# An antibody Fv against an HTH cro/C1-type domain

The target, an HTH cro/C1-type domain-containing protein from the Sinorhizobium/Ensifer group: MTPEEKRDLADALKKWRGSAPASAAANVLGIPRRTLEGIEQGRGFSYPVLLRHALKTMEPPHGNAS

The starting Fv: VH: EVQLVESGGGLVKPGGSLRLSCAASGFTDNYYMMSWVRQTPEKRLEWVATILGAGVFKYFPDSVQGRFTISRDNAKNSLYLQMNSLRAEDTAVYYCARFSFSGTKVWPASWGQGTTVTVSS VL: DIVMTQTPLSLSVTPGQPASISCKSSQSLLDDDGDILLNWYLQKPGQSPQLLIYLASNRESGVPDRFSGSGSGTDFTLKISRVEAEDVGVYYCLQNRRTPPTFGGGTKVEIK

In silico complex, binder last:
Amino acid sequence: MTPEEKRDLADALKKWRGSAPASAAANVLGIPRRTLEGIEQGRGFSYPVLLRHALKTMEPPHGNAS
Amino acid sequence: EVQLVESGGGLVKPGGSLRLSCAASGFTDNYYMMSWVRQTPEKRLEWVATILGAGVFKYFPDSVQGRFTISRDNAKNSLYLQMNSLRAEDTAVYYCARFSFSGTKVWPASWGQGTTVTVSS
Amino acid sequence: DIVMTQTPLSLSVTPGQPASISCKSSQSLLDDDGDILLNWYLQKPGQSPQLLIYLASNRESGVPDRFSGSGSGTDFTLKISRVEAEDVGVYYCLQNRRTPPTFGGGTKVEIK
């Protein structure tokens, strides 16, 4: 991934997650919290197209109820 | 320990259908990234499909696009591969594989024993 | 797609002697973080593939230290410092830098 692609993926994931806790969001996606945090920090992901599809089709968790 | 058990293989005529299953157990985390990988009679390994989380997937190679569907039953912790319009070139041992994570990097780390699909007249 | 080329196609080794397997990629497997997205697998006779090395040089848990991986960019090597009977099988490299992931054609290792 180019630096721009990594930044765009980070922004998409942050927007999808919104105010939900990182741990709950990671659990919905089926990835480790550290992986989610790394993606949001602009470190990219091995399967970015797959992740973008997940963000379009899955709902983020509502973290304020826990 | 992670255990993956494939089933559903068999002999089928061209144009037929099969549904493969992969029963997964033994992991204590909620990570879910898995693939179907096939090994041809010539011993080449080929990626078939990958799934992330509850419902995201991608098919490889293009020759299976539109014919194969990957799905997951979260309650049963099972992965499926529905194979339609089967061709002789789909003859292979089909493995399910589970990915390991390190930071943002992922790779297949655990493999099942495989299930054999033979497509022949 | 990234083409992975393994050499040799087969290797016959006297027990206790070293072995070396080459894998070459058609594109760089080095990412911007400095990680090399290449894995090595062994398929023993009658078994499924098992992970030996991830990220080019890291041994998977339980893999003996006689196995080592190295390389850069497009050229990668798996070394077995002293081949044992249990090391017989087909070795595959896998790139995970670009979709679809692709395997090398395999290297068969035998004891002579």
């Amino acid at each position: 991934m180019t630096p721009e692609e990594k930044r765009d993926l980070a922004d998409a994931l942050k927007k999808w997650r919104g105010s939900a806790p990182a741990s709950a969001a990671a659990n919905v996606l089926g990835i480790p919290r550290r992986t989610l945090e790394g993606i949001e920090q602009g470190r990219g992901f091995s399967y970015p197209v797959l992740l973008r599809h997940a963000l379009k089709t899955m709902e983020p968790p509502h973290g304020n109820a826990s | 320990e992670v255990q993956l058990v494939e089933s559903g293989g068999g002999l089928v005529k061209p144009g037929g259908s099969l549904r493969l299953s992969c029963a997964a157990s033994g992991f204590t985390d909620n990570y879910y990234m898995m693939s179907w990988v096939r090994q041809t009679p010539e011993k080449r390994l080929e990626w078939v499909a990958t799934i992330l989380g509850a419902g995201v997937f991608k098919y490889f190679p293009d020759s299976v696009q539109g014919r194969f569907t990957i799905s997951r039953d979260n309650a049963k912790n099972s992965l499926y591969l529905q194979m339609n319009s089967l061709r002789a070139e789909d003859t292979a041992v089909y493995y399910c594989a589970r990915f390991s994570f390190s930071g943002t990097k992922v790779w297949p780390a655990s493999w099942g024993q495989g299930t054999t699909v033979t497509v022949s007249s | 797609d990234i083409v992975m080329t393994q050499t040799p196609l087969s290797l016959s080794v006297t027990p206790g002697q070293p072995a070396s397997i080459s894998c070459k990629s058609s594109q760089s497997l080095l990412d911007d973080d400095g990680d090399i997205l290449l894995n090595w697998y062994l398929q023993k006779p009658g078994q499924s593939p098992q992970l030996l090395i991830y990220l080019a040089s890291n041994r998977e848990s339980g893999v003996p230290d006689r196995f080592s991986g190295s390389g850069s960019g497009t050229d990668f090597t798996l070394k077995i410092s002293r081949v044992e009977a249990e090391d017989v099988g087909v070795y595959y490299c896998l790139q995970n830098r670009r979709t679809p992931p692709t395997f090398g054609g395999g290297t068969k290792v035998e004891i002579k």

The site spans target N27 to P32, helical T35, G38 and I39, the R43 to Y47 loop, and the mostly helical V49 to M58, along with K6. Binder residues are marked VH or VL and numbered sequentially along each chain; unmarked residues belong to the target. All structures and effects on binding here are computed, not measured.

## Around target I31, P32 and K6

In the starting design, VH N30 hydrogen-bonds to N27 and VH F101 rests on I31 and P32. The backbones of VH G103 and VH V106 bond to T35 and S46 respectively, and the valine also contacts Y47. Would VH N30Y+F101I+G103L+V106K be an upgrade for binding?

No, a predicted downgrade. The variant cannot be placed reliably on the target, so contacts cannot explain the loss. The starting design remains the current lead.

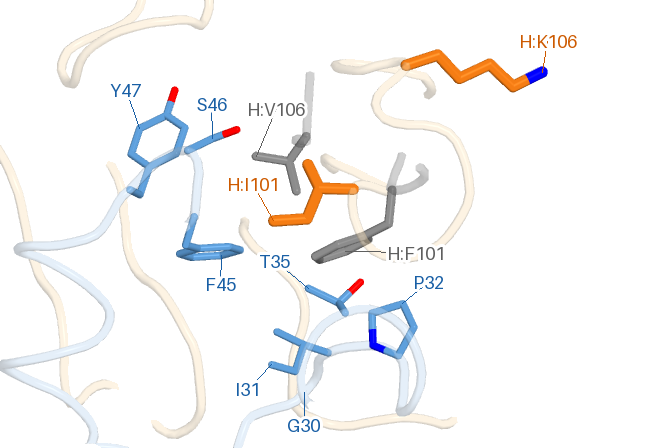
VH F101I and VH V106K are overlaid on the earlier pose near I31, P32 and Y47, with old side chains gray, new ones orange and target residues blue. The close-ups each come from a single predicted structure, whose polar contacts are dashed; the discussion ignores those that don't recur across predictions.

VH Y31 and VH F101 both lie against I31 and P32, VH Y32 pairs backbones with G30, and VL N96 touches and hydrogen-bonds to Y47. What does VH Y31V+Y32F+F101L + VL N96T do to binding?

It weakens predicted binding and is dropped. Losing the rings over I31 and P32 may matter, but with the pose uncertain, that is a guess.

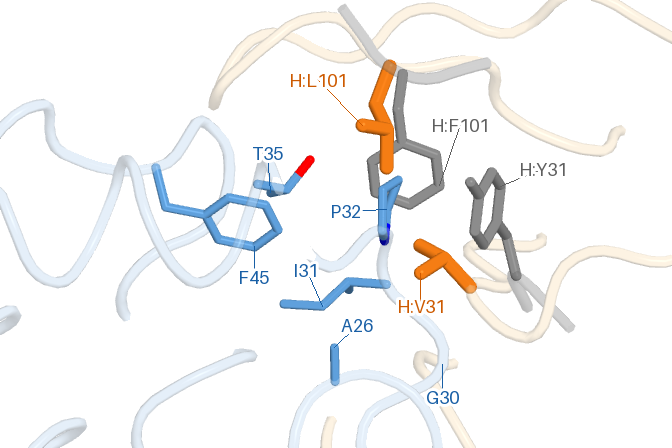
VH F101L and VH Y31V are overlaid on the earlier pose beside G30, I31 and P32.

VL D32 lies against K6 in a salt bridge. If VL D32S were the only difference from the current lead, would binding remain the same?

Yes, it is predicted to stay about the same, and the aspartate is kept. Serine hydrogen-bonds to K6 and contacts P3, while VL D31 takes up the salt bridge, probably compensating.

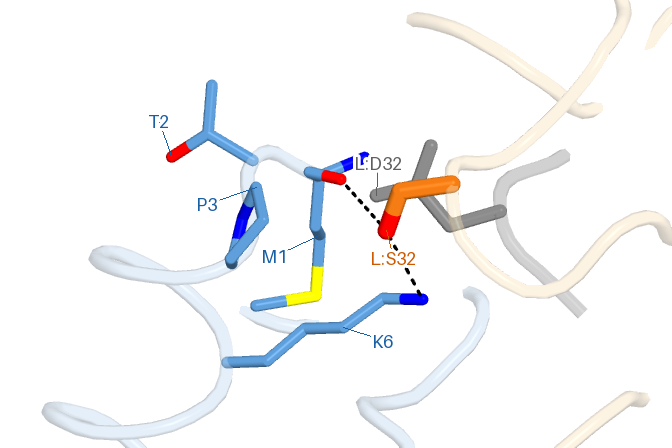
VL D32S is shown with P3 and K6.

VH A54 grazes M58, VH K58 grazes V49 and L50, VH F101 covers I31 and P32, and VL N96 bonds to Y47. Suppose someone swapped in VH A54E+K58R+F101Y + VL N96R. Would that be an upgrade?

No, it is computed as a downgrade and discarded. No dependable structure emerges, and no single substitution can be blamed.

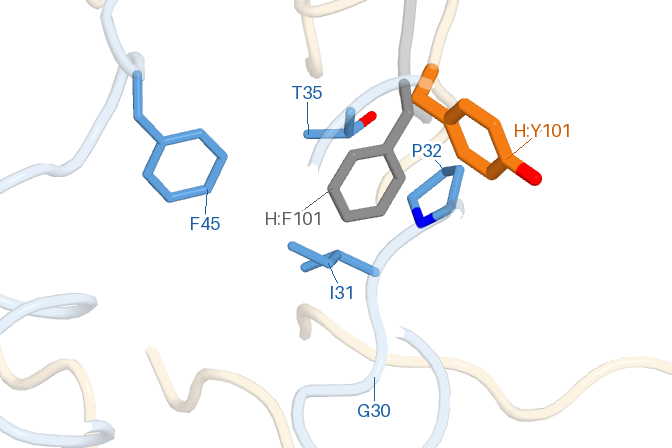
VH F101Y is overlaid on the earlier pose near I31, P32 and T35.

VH L52 contacts L50 and L51, VH F101 contacts I31 and P32, and VL D32 pairs with K6. VH T104 nestles against G38, I39 and G44, hydrogen-bonding to G44 and S46. What does VH L52W+F101L+T104F + VL D32T do to binding?

Modelled binding weakens, so the current lead stands. The pose is unresolved, though large rings could plausibly crowd spaces that suit leucine and threonine.

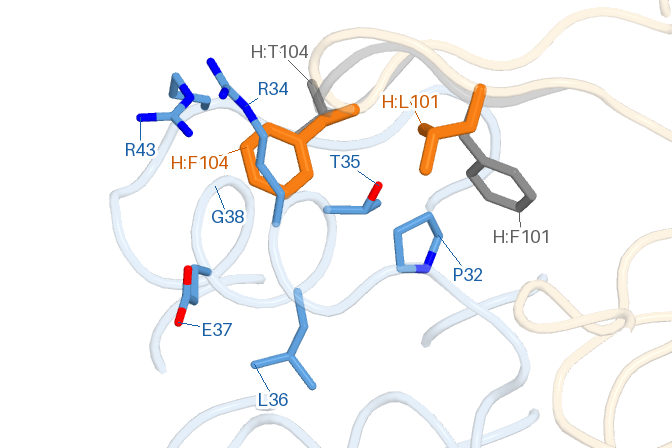
VH T104F and VH F101L are overlaid on the earlier pose near P32, T35 and G38.

## The face around target Y47 and L50

VH F57 only brushes L50 and H53. With VH F57E as the sole change, would binding remain the same?

No, predicted binding increases greatly, and this becomes the current lead. The glutamate settles against V49 and L50. Nearby, VH L52 reaches I31, VH A54 meets M58, and the VH V56 backbone bonds to H53. A flexible side chain in place of a little-used ring seems to let CDR-H2 seat more closely.

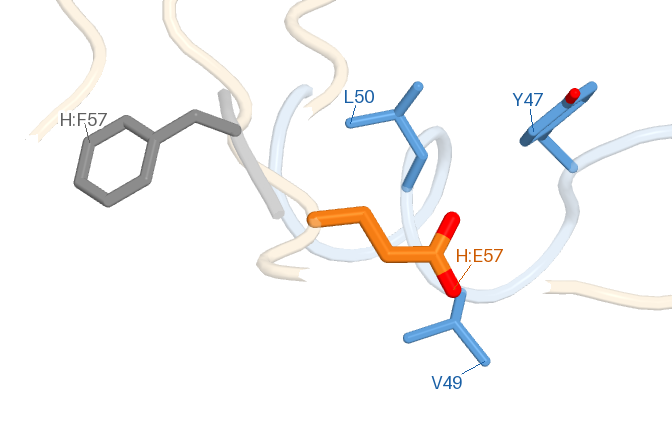
VH F57E is shown near Y47, V49 and L50, with the old binder overlaid on the new pose.

VH K58 now has no consistent target contact, while VL N96 still touches and bonds to Y47. Would VH K58T + VL N96T be an upgrade?

Yes, a predicted upgrade, and both carry forward. The VL T96 backbone bonds to S46, VH E57 gains a hydrogen bond to the L50 backbone, and VL D33, originally paired with K6, forms a salt bridge with R43. These scattered gains suggest a small resettling of the Fv, but the step isolates neither substitution.

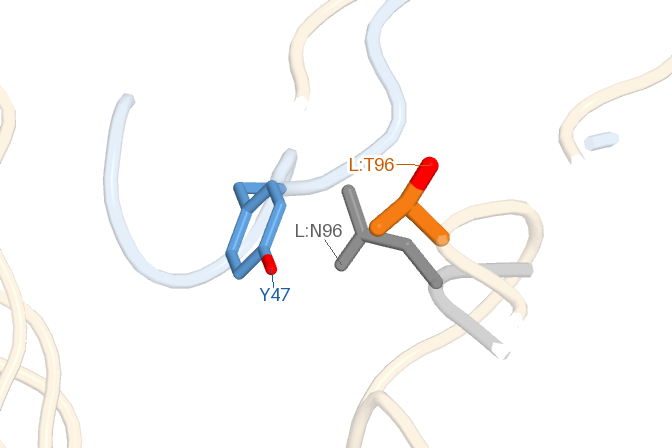
VL N96T is shown beside Y47.

VH T50 sits against Y47 and L50, and VL D33 pairs with R43. What does VH T50L + VL D33E do to binding?

It weakens computed binding and is not kept. Both new residues retain those partners, but VH F99 loses Y47. Perhaps the larger leucine disturbs the fit around that tyrosine, although the glutamate could also contribute.

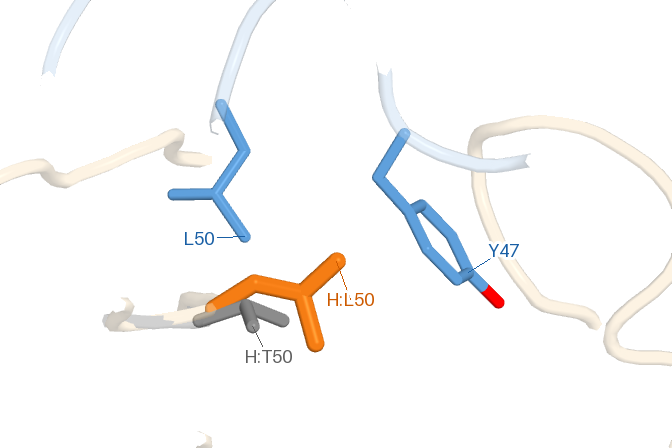
VH T50L is shown with Y47 and L50.

VH F99 leans on Y47, and VH W107 makes no lasting target contact. If VH F99H+W107F were the only difference, would binding remain the same?

Yes, the prediction is about level, and the current lead is unchanged. Histidine still meets Y47, suggesting that either ring serves. The variant also gains a VH V106 backbone bond to S46 and a VL D31 salt bridge to K6, without evident benefit.

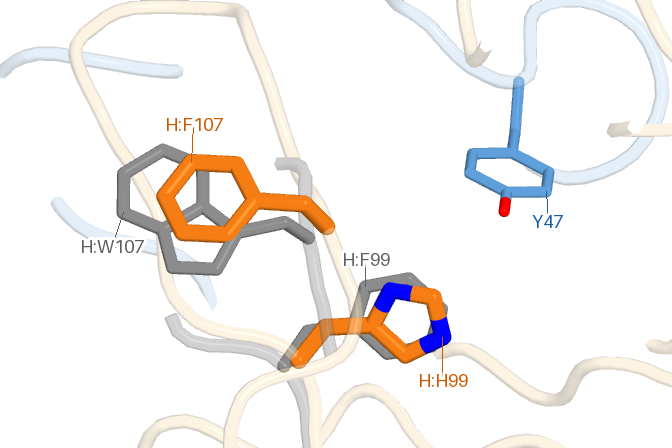
VH F99H and VH W107F are shown with Y47.

VH L52 touches I31, L50 and L51, and the VL T96 backbone bonds to S46. Suppose someone swapped in VH L52F + VL T96H. Would that be an upgrade?

No, a large predicted downgrade, and it is dropped. Phenylalanine additionally reaches L29, F45 and A54, but histidine only skims S46. VH N30 loses its bond to N27, and VH E57 loses both V49 and its bond to L50. The added bulk may buy local contact by displacing other parts of the interface.

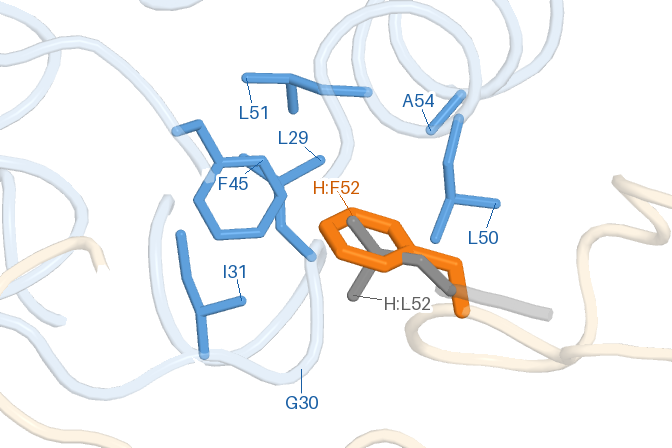
VH L52F is shown among L29, I31, F45, L50, L51 and A54.

VL T99 rests against Y47. What does VL T99E do to binding?

It weakens predicted binding, so threonine stays. Glutamate contacts Y47, P48 and V49 and bonds to the V49 and L50 backbones. Meanwhile VH E57 loses V49, VH A54 loses M58 and VH V56 loses H53. The two glutamates may compete for the start of the same helix, loosening CDR-H2.

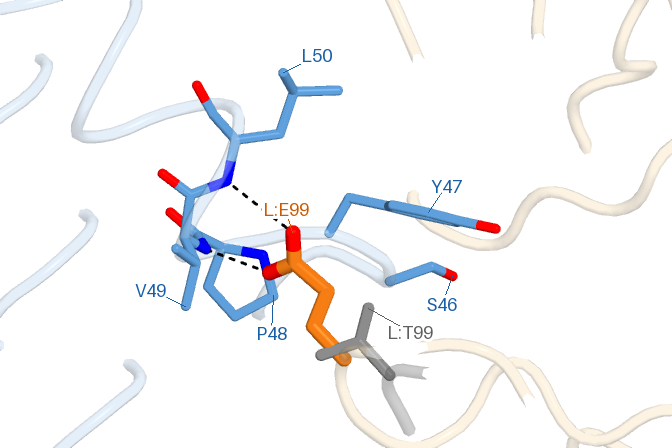
VL T99E is shown beside target S46 through L50.

VH T50 contacts Y47 and L50, VH I51 grazes L50, VH L52 meets I31, L50 and L51, and the VH G103 backbone bonds to T35. With VH T50Y+I51R+L52V+G103W, would binding remain the same?

No, it falls sharply in the prediction, and the set is discarded. There is no trustworthy pose to inspect; crowding by the new rings is one possible cause.

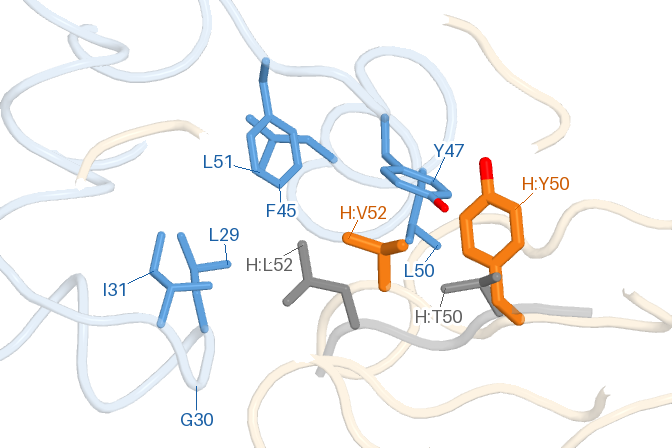
VH L52V and VH T50Y are overlaid on the earlier pose near I31, Y47, L50 and L51.

## CDR-H1, CDR-H2 and CDR-L3

VH Y32 shares a backbone-to-backbone hydrogen bond with G30. Would VH Y32H be an upgrade?

No, more of a wash in the prediction, and tyrosine stays. Histidine keeps the same bond, which probably explains the tolerance, since that bond uses no side-chain atoms.

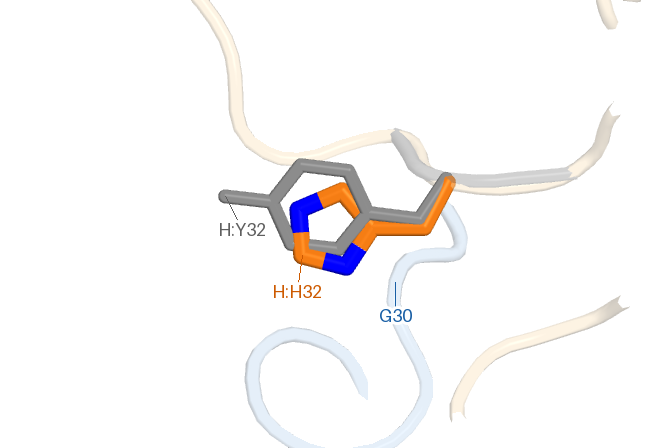
VH Y32H is shown beside G30.

VH T50 touches Y47 and L50, and VH L52 touches I31, L50 and L51. VH G55 skims the helix from L50 to T57, and the VH V56 backbone bonds to H53. What does VH T50I+L52E+G55A+V56I do to binding?

It greatly weakens modelled binding and is dropped. The placement is too uncertain to show why, though burying a charge among the hydrophobic partners of VH L52 is likely costly.

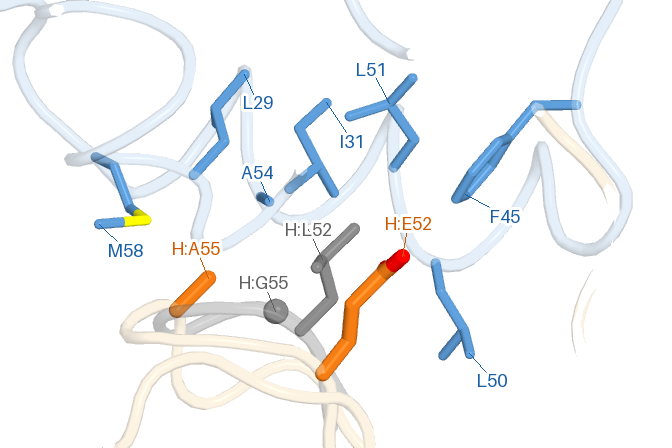
VH L52E and VH G55A are shown with I31, L50, L51 and A54.

VH M33 lies against F45 and Y47. If VH M33I were the only difference from the current lead, would binding remain the same?

No, computed binding drops steeply, so methionine stays. Isoleucine scarcely reaches F45 and L50, and VH E57 loses its bond to L50. The shorter, branched side chain apparently cannot match the reach of methionine, and new contacts at VH T104 do not make up for it.

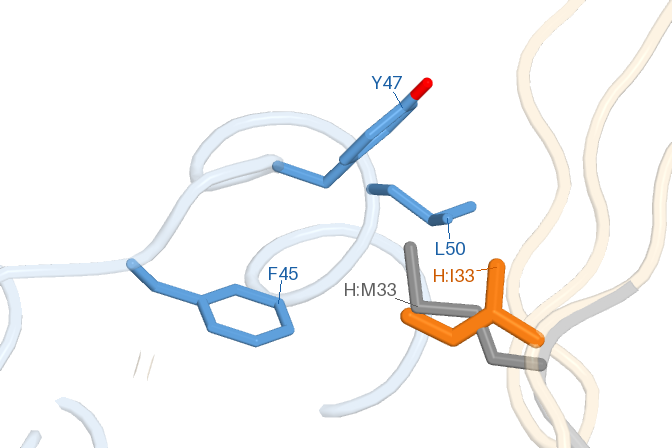
VH M33I is shown with F45, Y47 and L50.

VL R98 makes only glancing contact with M1. Would swapping in VL R98K be an upgrade?

No, a predicted wash, and the current lead stands. Lysine merely brushes S46, so neither side chain appears to contribute much.

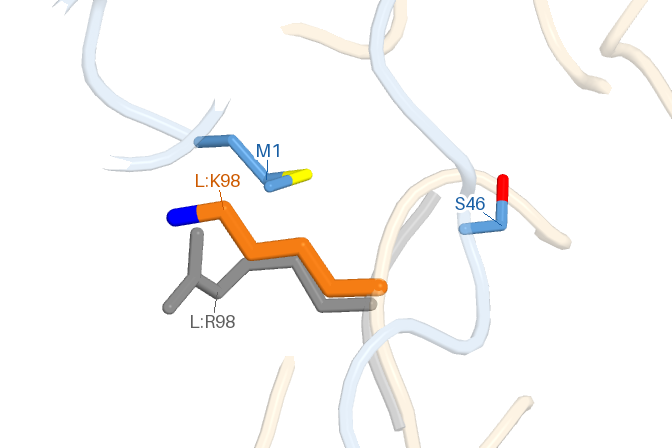
VL R98K is shown with M1 and S46.

VH Y32 pairs backbones with G30, VH L52 contacts I31, L50 and L51, VH F99 meets Y47, and VL R98 grazes M1. What does VH Y32S+L52V+F99H + VL R98Y do to binding?

It strengthens predicted binding, and all four are kept. Serine retains the backbone pairing and adds bonds to the L29 and G30 backbones, while VH N30 bonds to the N27 backbone. Valine keeps only L50, histidine hardly reaches Y47, and VL Y98 has no stable partner. The small hydroxyl side chain is a plausible source of the gain, making bonds that tyrosine and histidine do not make there, but this step does not isolate it.

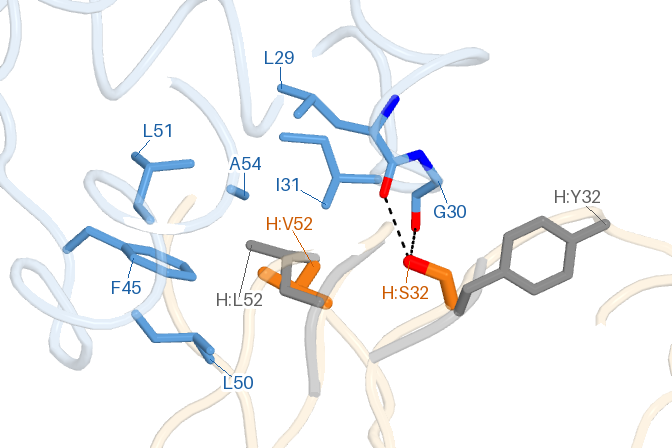
VH L52V and VH Y32S are shown with L29, G30, I31 and L50.

## The whole interface

The best design, predicted to bind far better than the start, carries VH Y32S+L52V+F57E+K58T+F99H and VL N96T+R98Y: VH: EVQLVESGGGLVKPGGSLRLSCAASGFTDNYSMMSWVRQTPEKRLEWVATIVGAGVETYFPDSVQGRFTISRDNAKNSLYLQMNSLRAEDTAVYYCARHSFSGTKVWPASWGQGTTVTVSS VL: DIVMTQTPLSLSVTPGQPASISCKSSQSLLDDDGDILLNWYLQKPGQSPQLLIYLASNRESGVPDRFSGSGSGTDFTLKISRVEAEDVGVYYCLQTRYTPPTFGGGTKVEIK

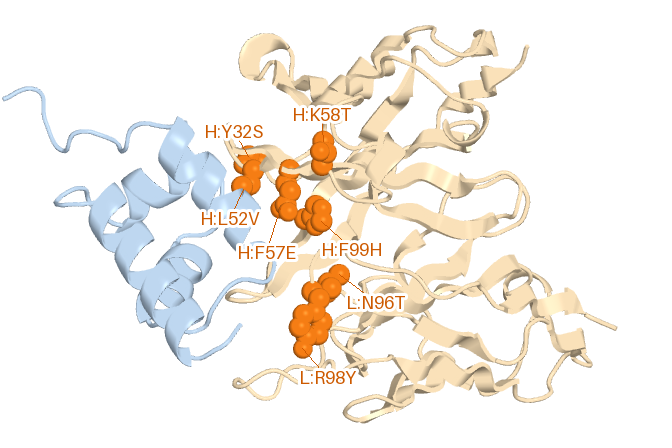
The final complex shows the target in pale blue and the binder in pale orange, with side chains that differ from the start as orange spheres.

The predictions favor a binder that surrounds Y47 and sits close against the L50 helix. The clearest evidence, from single substitutions, supports glutamate at VH 57, long and flexible methionine at VH 33, and threonine over glutamate at VL 99. Grouped substitutions point less firmly to threonine at VH 50 and VL 96, a modest aliphatic residue at VH 52, and serine at VH 32 facing the target backbone.

The best design also keeps the rings of VH Y31 and VH F101 over I31 and P32, and small VH G103 and VH T104 against the T35 helix, though these are varied only in groups. VL aspartates pair with K6 and R43, while VL 32, VL 98 and VH 99 tolerate some change.

The predictions disfavor isoleucine at VH 33, a second acid beside V49 and, more tentatively, extra bulk at VH 50 or a ring or charge at VH 52. Above all, they argue against gaining local contacts at the cost of the fit between CDR-H2 and the target helix.